# Residue replacements in an antibody Fv against the RNAP delta factor

Target, the RNAP delta factor from Clostridiales Family XVII. Incertae Sedis (possibly a single domain): MQVTDAAYEVLKEHGQPMEVQDLLDETLRKLGQDREARQVARIYTEINLDVRFQYRGNSMWGLKEWLPKSVAKGSTGRSGGYDDEENGDVEEDEG

Starting Fv, numbered sequentially along each chain: VH: EVQLVQSGAEVKKPGASVKVSCKASGYDFDDYVTHWVRQAPGQGLEWMGRIVPGSGTTNYAQKFQGRVTMTRDTSISTAYMELSRLRSDDTAVYYCARGLTFYWGQGTLVTVSS VL: QSVLTQPPSVSEAPRQRVTISCSGSSSNTGRLSIHWYQQLPGKAPKLLIYYDNKRSAGVSDRFSGSKSGTSASLAISGLQSEDEADYYCAAMEYNPPRMVFGGGTKLTVL

This is the structural model for those sequences.
């Protein structure tokens, strides 16, 4: 399991913004790895670089997919303003 | 203070539909997944599905697929669960819950009887 | 799909310790986090333990969770009459997202 996939699953299960230290702890636990400073720094770096994650301020992280579609579309996230090219199956009817 | 306040009890006939509301306060409604869970009298908890209020994305339990619709109105921080083609075994208390279900609404009793 | 199995009831004397088991139906249950809910009579459920062994804010340290393989346990020490409730274990499957509840365990303090 890739590090960022594990972090994604943790947040998806958590269902709300999560404090970064808790997110890192649960990600390491899901990977079966000990909490070592070098490993923690690596995981944090990978989360920062992955377009699925959104920093929410105050050490809190969430998923970009939780943002309202208008906000997510205008986001300067790593997806370059494309929200998966409006993946034709995504219906924006929720408003 | 986080609160989830649900609409009042409902009595329905078989074949009808019911729509339960869940008004959120004390948090940024758009950022938190809302789950719907029901409990028939004397029975356990049964997950029905969830909605991401910001995006409107839903996931439904297979048992309810085709009968349940979860929606929200972000302008009034309210989630909705609609269950159609009701039958007597849909009699239950229906709960909304936020996130990893840290906070729950008070529950809404829906009674389906002829 | 995962099935979580709990004993229908357990009982124990005041001030004693009780454990409630939660067993998964598949090897995938070993990879899932287990959460525990307390439901007092007439009340909404309350999250006690999440991610196998973390206590929710305000939950007494008399409550603890553990997991080994596909089996999880909720332990309650120093039993009090206020602990009489139904207890549910739960897990979240990831793809697609789906929450699974155990059948529930009624705790009686005799």
């Amino acid at each position: 399991m890739q590090v960022t996939d594990a972090a994604y699953e943790v947040l998806k299960e958590h269902g709300q913004p999560m404090e970064v230290q808790d997110l890192l702890d649960e990600t390491l636990r899901k990977l079966g790895q000990d909490r070592e400073a070098r490993q923690v720094a690596r995981i944090y770096t990978e989360i920062n670089l992955d377009v699925r994650f959104q920093y929410r301020g105050n050490s809190m992280w969430g998923l970009k997919e939780w943002l309202p579609k208008s906000v997510a579309k205008g986001s300067t996230g790593r997806s370059g303003g494309y929200d998966d090219e409006e993946n034709g199956d995504v219906e924006e009817d929720e408003g | 203070e986080v609160q989830l306040v649900q609409s009042g009890a409902e009595v329905k006939k078989p074949g009808a539909s019911v729509k339960v509301s869940c008004k959120a306060s004390g948090y940024d409604f758009d950022d938190y997944v809302t789950h719907w869970v029901r409990q028939a009298p004397g029975q356990g908890l049964e997950w029905m599905g969830r909605i991401v209020p910001g995006s409107g994305t839903t996931n439904y339990a297979q048992k309810f697929q085709g009968r349940v619709t979860m929606t929200r109105d972000t302008s009034i921080s309210t989630a909705y669960m609609e269950l159609s083609r009701l039958r007597s075994d849909d009699t239950a208390v229906y709960y909304c819950a936020r996130g990893l279900t840290f906070y729950w609404g008070q529950g809404t009793l829906v009674t389906v009887s002829s | 799909q995962s099935v979580l199995t709990q004993p229908p009831s357990v009982s124990e004397a005041p001030r004693q310790r009780v454990t409630i088991s939660c067993s998964g139906s598949s090897s995938n249950t070993g990879r899932l986090s287990i959460h525990w809910y307390q439901q007092l009579p007439g009340k909404a459920p309350k999250l006690l333990i999440y991610y196998d062994n973390k206590r929710s804010a305000g939950v007494s340290d008399r409550f603890s969770g553990s997991k080994s393989g596909t089996s999880a346990s909720l332990a309650i020490s120093g039993l009090q009459s206020e602990d009489e409730a139904d207890y549910y274990c739960a897990a979240m499957e990831y793809n697609p997202p789906r929450m699974v509840f155990g059948g529930g365990t009624k705790l009686t303090v005799l």

The site centred on the end of a target helix (E9, K12, E13, H14) and the following loop (G15 to M18). In the starting model, VH lay along that loop and reached R56, E65 and W66, while VL met E9, E13, H14, M18 and a helical stretch bearing E26, R29 and K30. Below, antibody residues carry VH or VL, and residues without a chain label are the target's.

Nothing here was measured: all structures and binding effects were computed.

## VH D31→N + VH L100→F + VL K54→I

With these replacements, the starting design was predicted to remain by far the better binder. The variant had no reliable pose. It removed the charges behind two salt bridges, VH D31 to R56 and VL K54 to E26, and enlarged VH L100 against E13 and H14. Any of these could have been responsible.

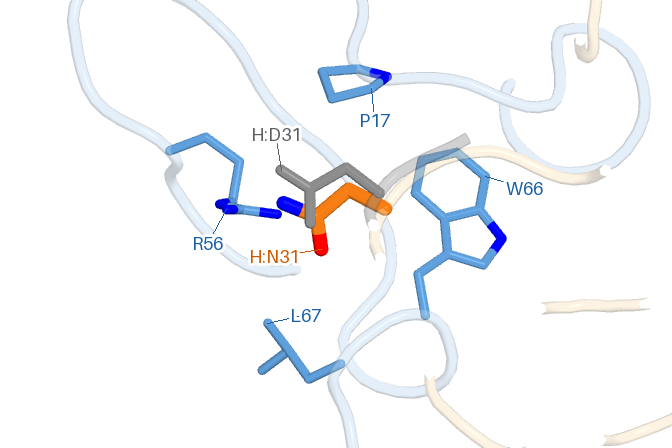
VH D31→N laid onto the earlier pose near P17, R56 and W66, with the old side chain gray, the new one orange and target residues blue. Dashes in these pictures mark polar contacts in a single prediction; the text follows the consensus of the predictions, so the two can differ.

## VL P97→L

Next came VL P97→L, which helped predicted binding and became the running best. Both side chains in this CDR-L3 position only grazed K12. The pose shifted, however: the VH L100 backbone gained a hydrogen bond to Q16, and VH D31 left P17. Removing proline's constraint may have let the Fv settle differently.

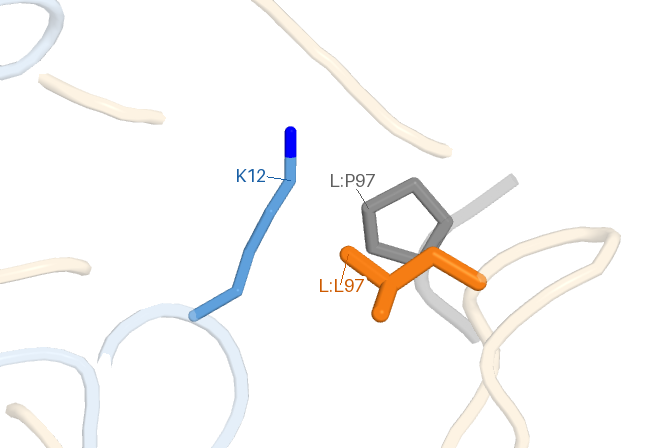
VL P97→L beside K12.

## VL Y94→R + VL L97→I

The modelled interaction suffered with this pair. VL R94 kept the tyrosine's packing on E9 and added salt bridges to E9 and E13, while VL I97 packed on K12. The arginine also sat near K30, so repulsion may have offset its gains, though neither replacement was tried alone.

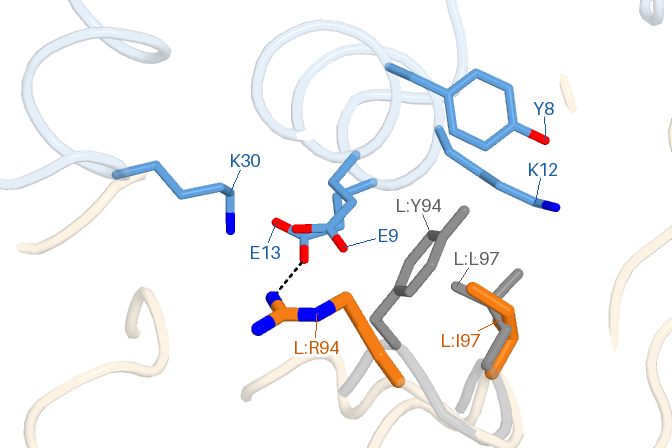
VL Y94→R + VL L97→I near E9, K12, E13 and K30.

## VH S55→L + VH G99→S + VL S33→R

This variant's predicted affinity decreased sharply, and no dependable pose emerged. VH S55 had hydrogen-bonded to the E65 backbone, VL S33 had done so to R29, and VH G99 had skimmed H14 to Q16. An arginine facing R29 was a plausible source of repulsion, but its effect was not isolated.

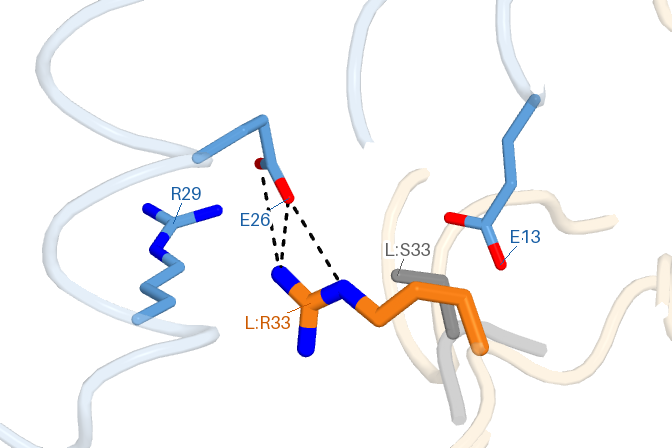
VL S33→R near E13, E26 and R29.

## VH G54→P + VH G99→R + VL S33→L

This variant was predicted to bind far less avidly than the running best. It could not be placed with confidence. Two glycines near the target, VH G54 by W66 and VH G99 by G15, became a rigid residue and a bulky one, and VL L33 lacked the hydroxyl that had bonded R29. Crowding or backbone strain was possible.

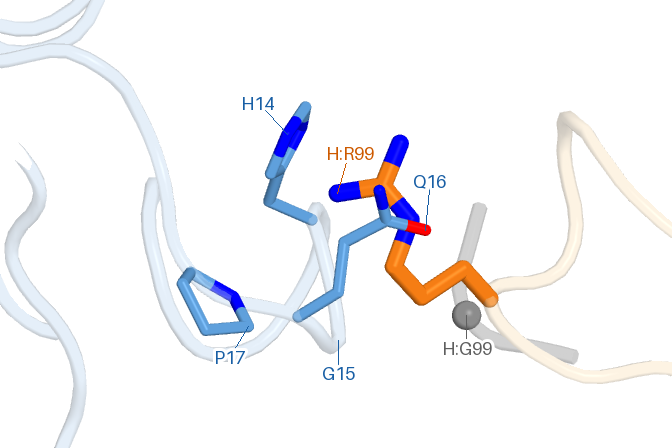
VH G99→R laid onto the earlier pose beside H14 to P17.

## VH V33→I + VL L97→E

Relative to the running best, this variant was expected to bind about the same, and it was not kept. VH I33 preserved valine's packing and backbone hydrogen bond with G15. VL E97 gained a salt bridge to K12, but VH R50 lost its bond to the K12 backbone, VH Y32 left P17 and VH L100 let go of Q16. Gains and losses may have cancelled.

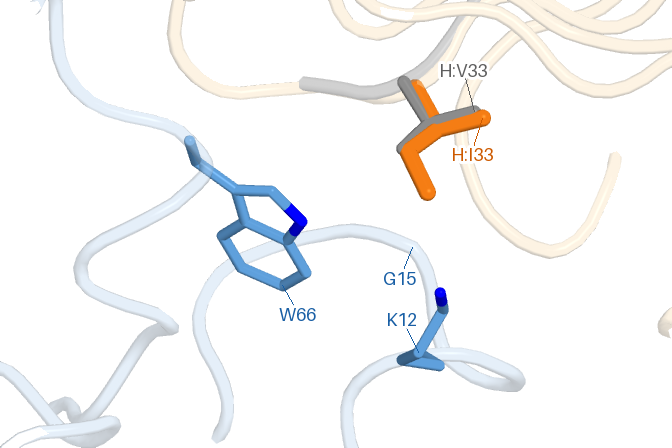
VH V33→I near K12, G15 and W66.

## VH D31→Q + VH Y32→R + VH L100→Y

These replacements were predicted to leave the running best far ahead, and gave no credible pose. They altered the VH D31 salt bridge to R56, the VH Y32 ring on Q16 and P17, and VH L100 against E13 and H14. Both variants with an aromatic at VH 100 fared badly, but each carried other replacements.

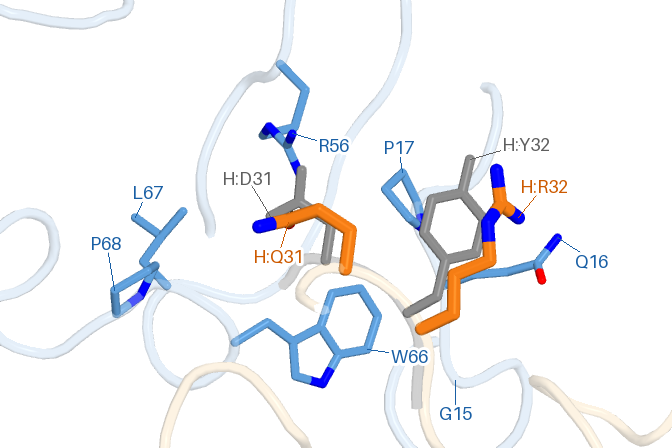
VH D31→Q + VH Y32→R near Q16, P17 and R56.

## VL H35→R

Next came VL H35→R, which badly hurt predicted binding. The histidine in CDR-L1 had hydrogen-bonded to E13. Arginine might seem a natural partner for glutamate, yet the model found no convincing pose. Perhaps the longer side chain did not fit.

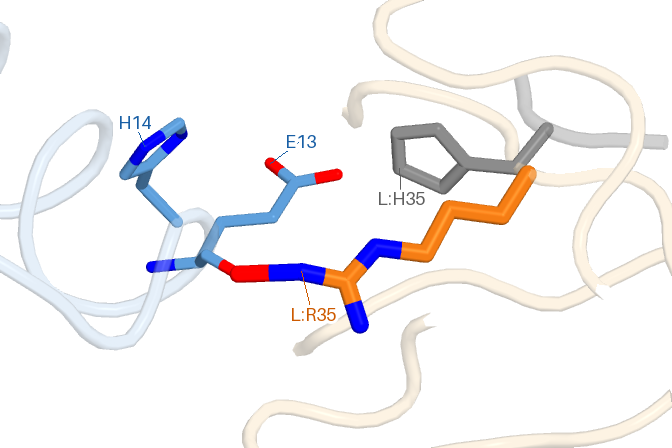
VL H35→R near E13 and H14.

## VH D31→S + VL N53→T

The computed interaction benefited from this pair, which became the running best. VH S31 traded the salt bridge with R56 for a hydrogen bond and packed on P17, suggesting that a small polar residue sufficed there. VL 53 had no stable target contact before or after, although framework residue VL K67 moved away from the like-charged R29. The credit could not be divided.

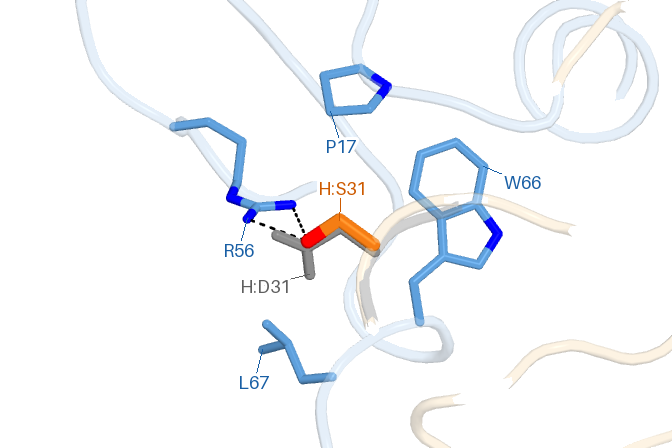
VH D31→S near P17, R56 and W66.

## VL Y51→Q

The VL Y51→Q variant's predicted affinity decreased steeply. This CDR-L2 tyrosine had packed on E13, M18 and E26 and hydrogen-bonded to H14, whereas glutamine kept only E26. The pose shifted, and VH lost contacts with Q16, P17 and R56, including the VH D28 salt bridge. The broad ring probably helped seat the whole Fv.

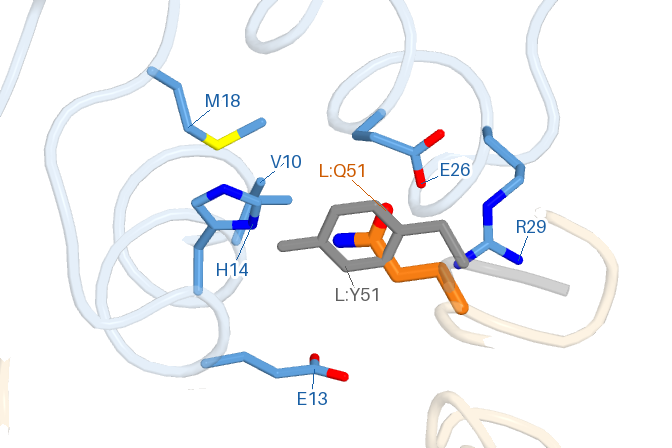
VL Y51→Q among E13, H14, M18 and E26.

## VH D30→K + VL Y51→F + VL M92→F

This variant was predicted to bind less avidly than the running best. VL F51 packed widely, on V10, E13, H14, M18 and E26, but lacked the hydroxyl to bond H14. VL F92 packed on E13 as methionine had, VH 30 stayed peripheral, and VL S33 lost its bond to R29. The missing hydroxyl was one possible cause.

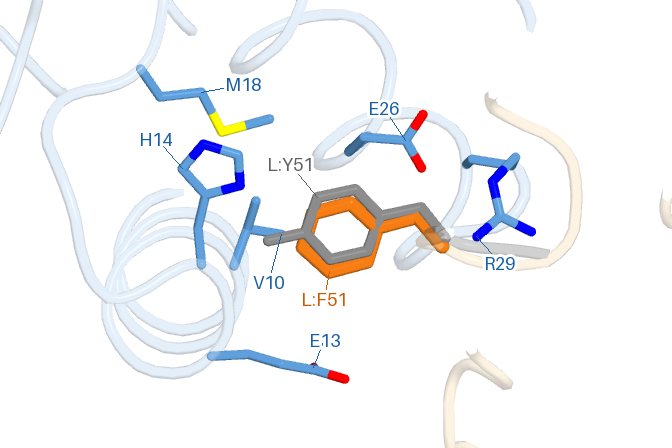
VL Y51→F near H14, M18 and E26, with the old binder laid onto the new pose.

## VH S31→G + VL Y51→R

Relative to the running best, this variant was expected to bind much worse. In a shifted pose, VL R51 still bonded H14 and added a salt bridge to E26, but no longer packed on E13 or M18. VH G31 gave up serine's hold on P17 and R56. Polar contacts apparently could not replace the ring, though the glycine may have contributed.

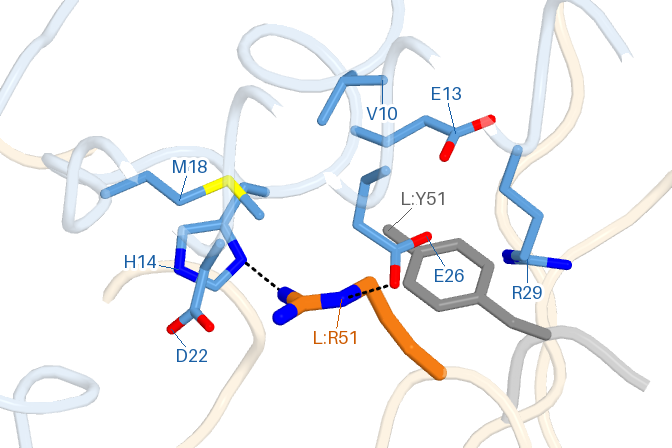
VL Y51→R near H14, M18 and E26.

## VH G99→S

With VH G99→S, the running best was predicted to be roughly matched, so glycine stayed. The CDR-H3 serine packed on Q16 and hydrogen-bonded to it, while neighbouring VH L100 lost its own Q16 bond and its H14 packing. This looked like an even trade, and suggested that serine alone had not sunk the earlier variant containing it.

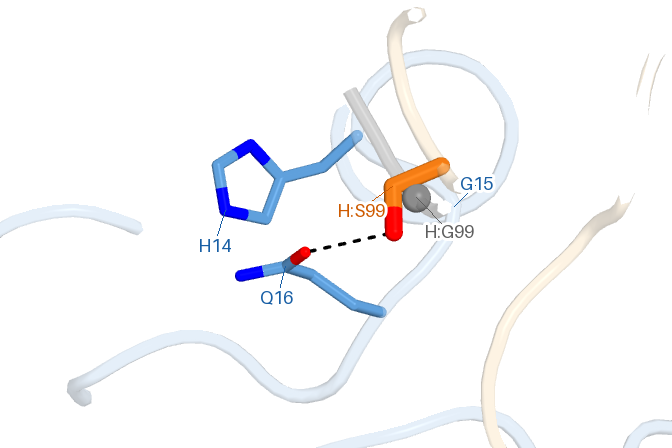
VH G99→S beside H14, G15 and Q16.

## VH S31→D + VH G54→S

Next came this pair, which greatly hurt predicted binding. VH D31 restored the R56 salt bridge, and VH S54 packed on W66 and bonded its backbone. Elsewhere, VH D28 lost R56, VH L100 lost Q16 and VL Y51 lost E13. Aspartate had been tolerated at VH 31 earlier, casting suspicion on the serine without proving it responsible.

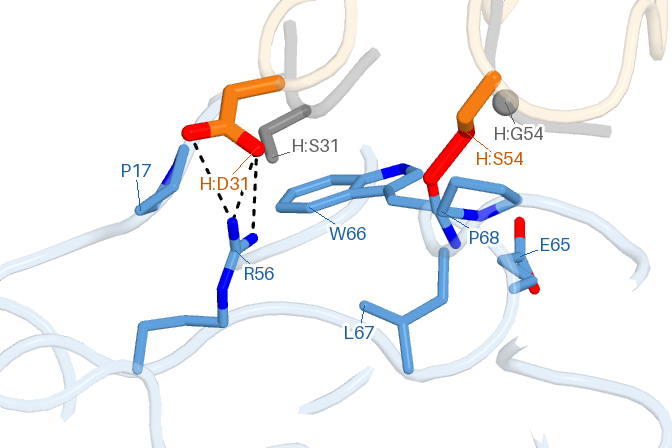
VH S31→D + VH G54→S near P17, R56 and W66.

## VH G99→N

The modelled interaction suffered greatly with VH G99→N. Asparagine packed on G15 and Q16 and hydrogen-bonded to Q16 and the H14 backbone. But the pose shifted, and VH L100 lost its H14 packing and its backbone bonds to H14 and Q16. There seemed to be room for serine here, but little more.

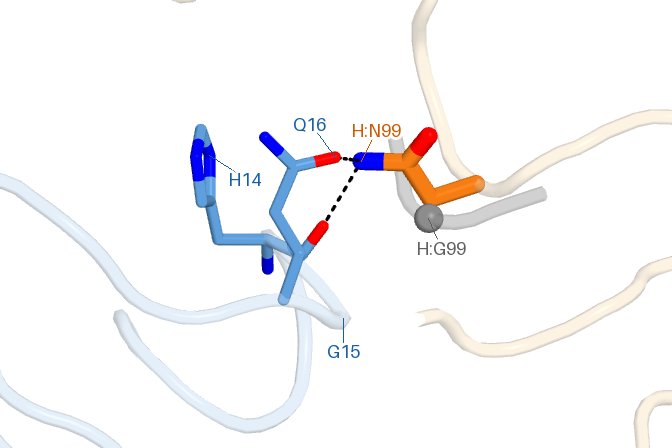
VH G99→N beside H14, G15 and Q16.

## VH D30→F + VH S55→D + VL S33→A

This variant's predicted affinity increased, making it the running best. VH F30 packed on P68, which aspartate had only brushed, and a ring suits proline's nonpolar surface. VH D55 stayed marginal near E65, and VL A33 gave up the R29 hydrogen bond. As the pose shifted, VL Y94 gained K12 and VL L97 gained E13, while VL H35, VL Y51 and VH L100 lost contacts with E13. No single replacement could be credited.

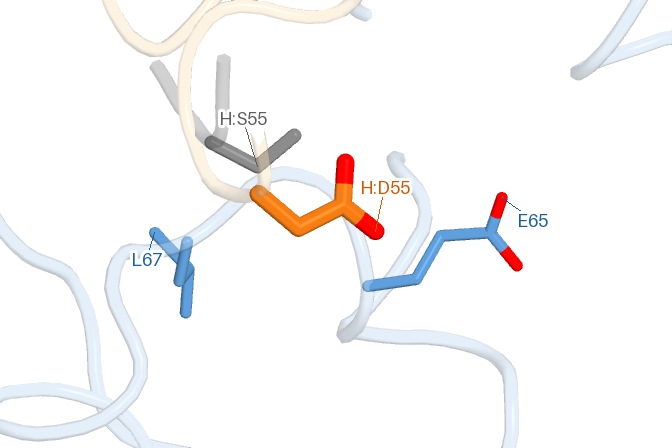
VH S55→D near E65 and L67.

## VL Y94→A

The VL Y94→A variant was predicted to bind about as well as the running best, and was not kept. Tyrosine had packed on E9, K12 and E13, while alanine retained only E9. The pose shifted and VH D28 lost R56, but VL N95 gained a hydrogen bond to E9, perhaps compensating.

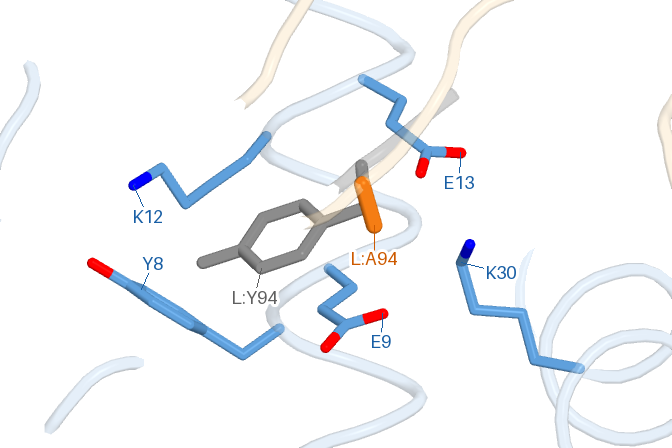
VL Y94→A near E9, K12 and E13.

## The overall best design

The best design carried VH D30→F + VH D31→S + VH S55→D + VL S33→A + VL N53→T + VL P97→L. It was predicted to bind far better than the start, with a confidently modelled interface.

Final sequences: VH: EVQLVQSGAEVKKPGASVKVSCKASGYDFFSYVTHWVRQAPGQGLEWMGRIVPGDGTTNYAQKFQGRVTMTRDTSISTAYMELSRLRSDDTAVYYCARGLTFYWGQGTLVTVSS VL: QSVLTQPPSVSEAPRQRVTISCSGSSSNTGRLAIHWYQQLPGKAPKLLIYYDTKRSAGVSDRFSGSKSGTSASLAISGLQSEDEADYYCAAMEYNPLRMVFGGGTKLTVL

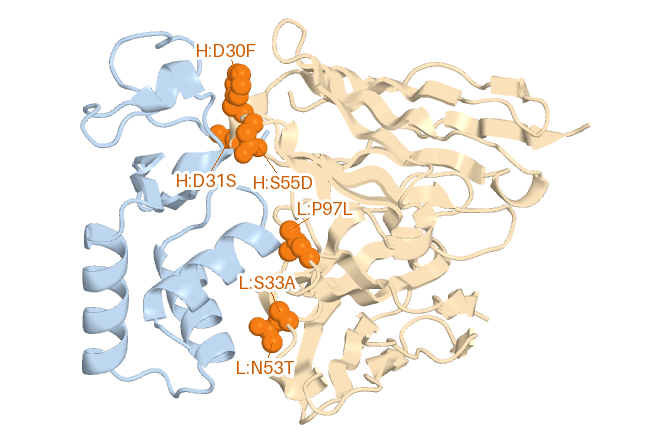
The final complex, with the target pale blue, the binder pale orange and side chains that differ from the start as orange spheres.

## What this target wants

The predictions favored a close fit along H14 to P17, with backbone hydrogen bonds from VH V33 and VH L100, packing from VH Y32, and glycine or at most serine at VH 99. They favored tyrosine at VL 51, offering both a ring for M18 and E26 and a hydroxyl for H14, and histidine over arginine at VL 35.

Around that core, the best model had a small polar VH S31 at P17 and R56, VH F30 on P68, VH V52 and VH G54 against W66, and VL L97 on K12 and E13. Salt bridges joined VH D28 to R56, VL D52 to R29, and VL K54 to D22 and D25. The ring at VL 94 appeared dispensable.

The predictions argued against adding bulk beside the G15 loop, removing the VL 51 ring, or introducing arginine merely because a glutamate lay nearby. New contacts often brought no predicted gain when existing ones were lost elsewhere.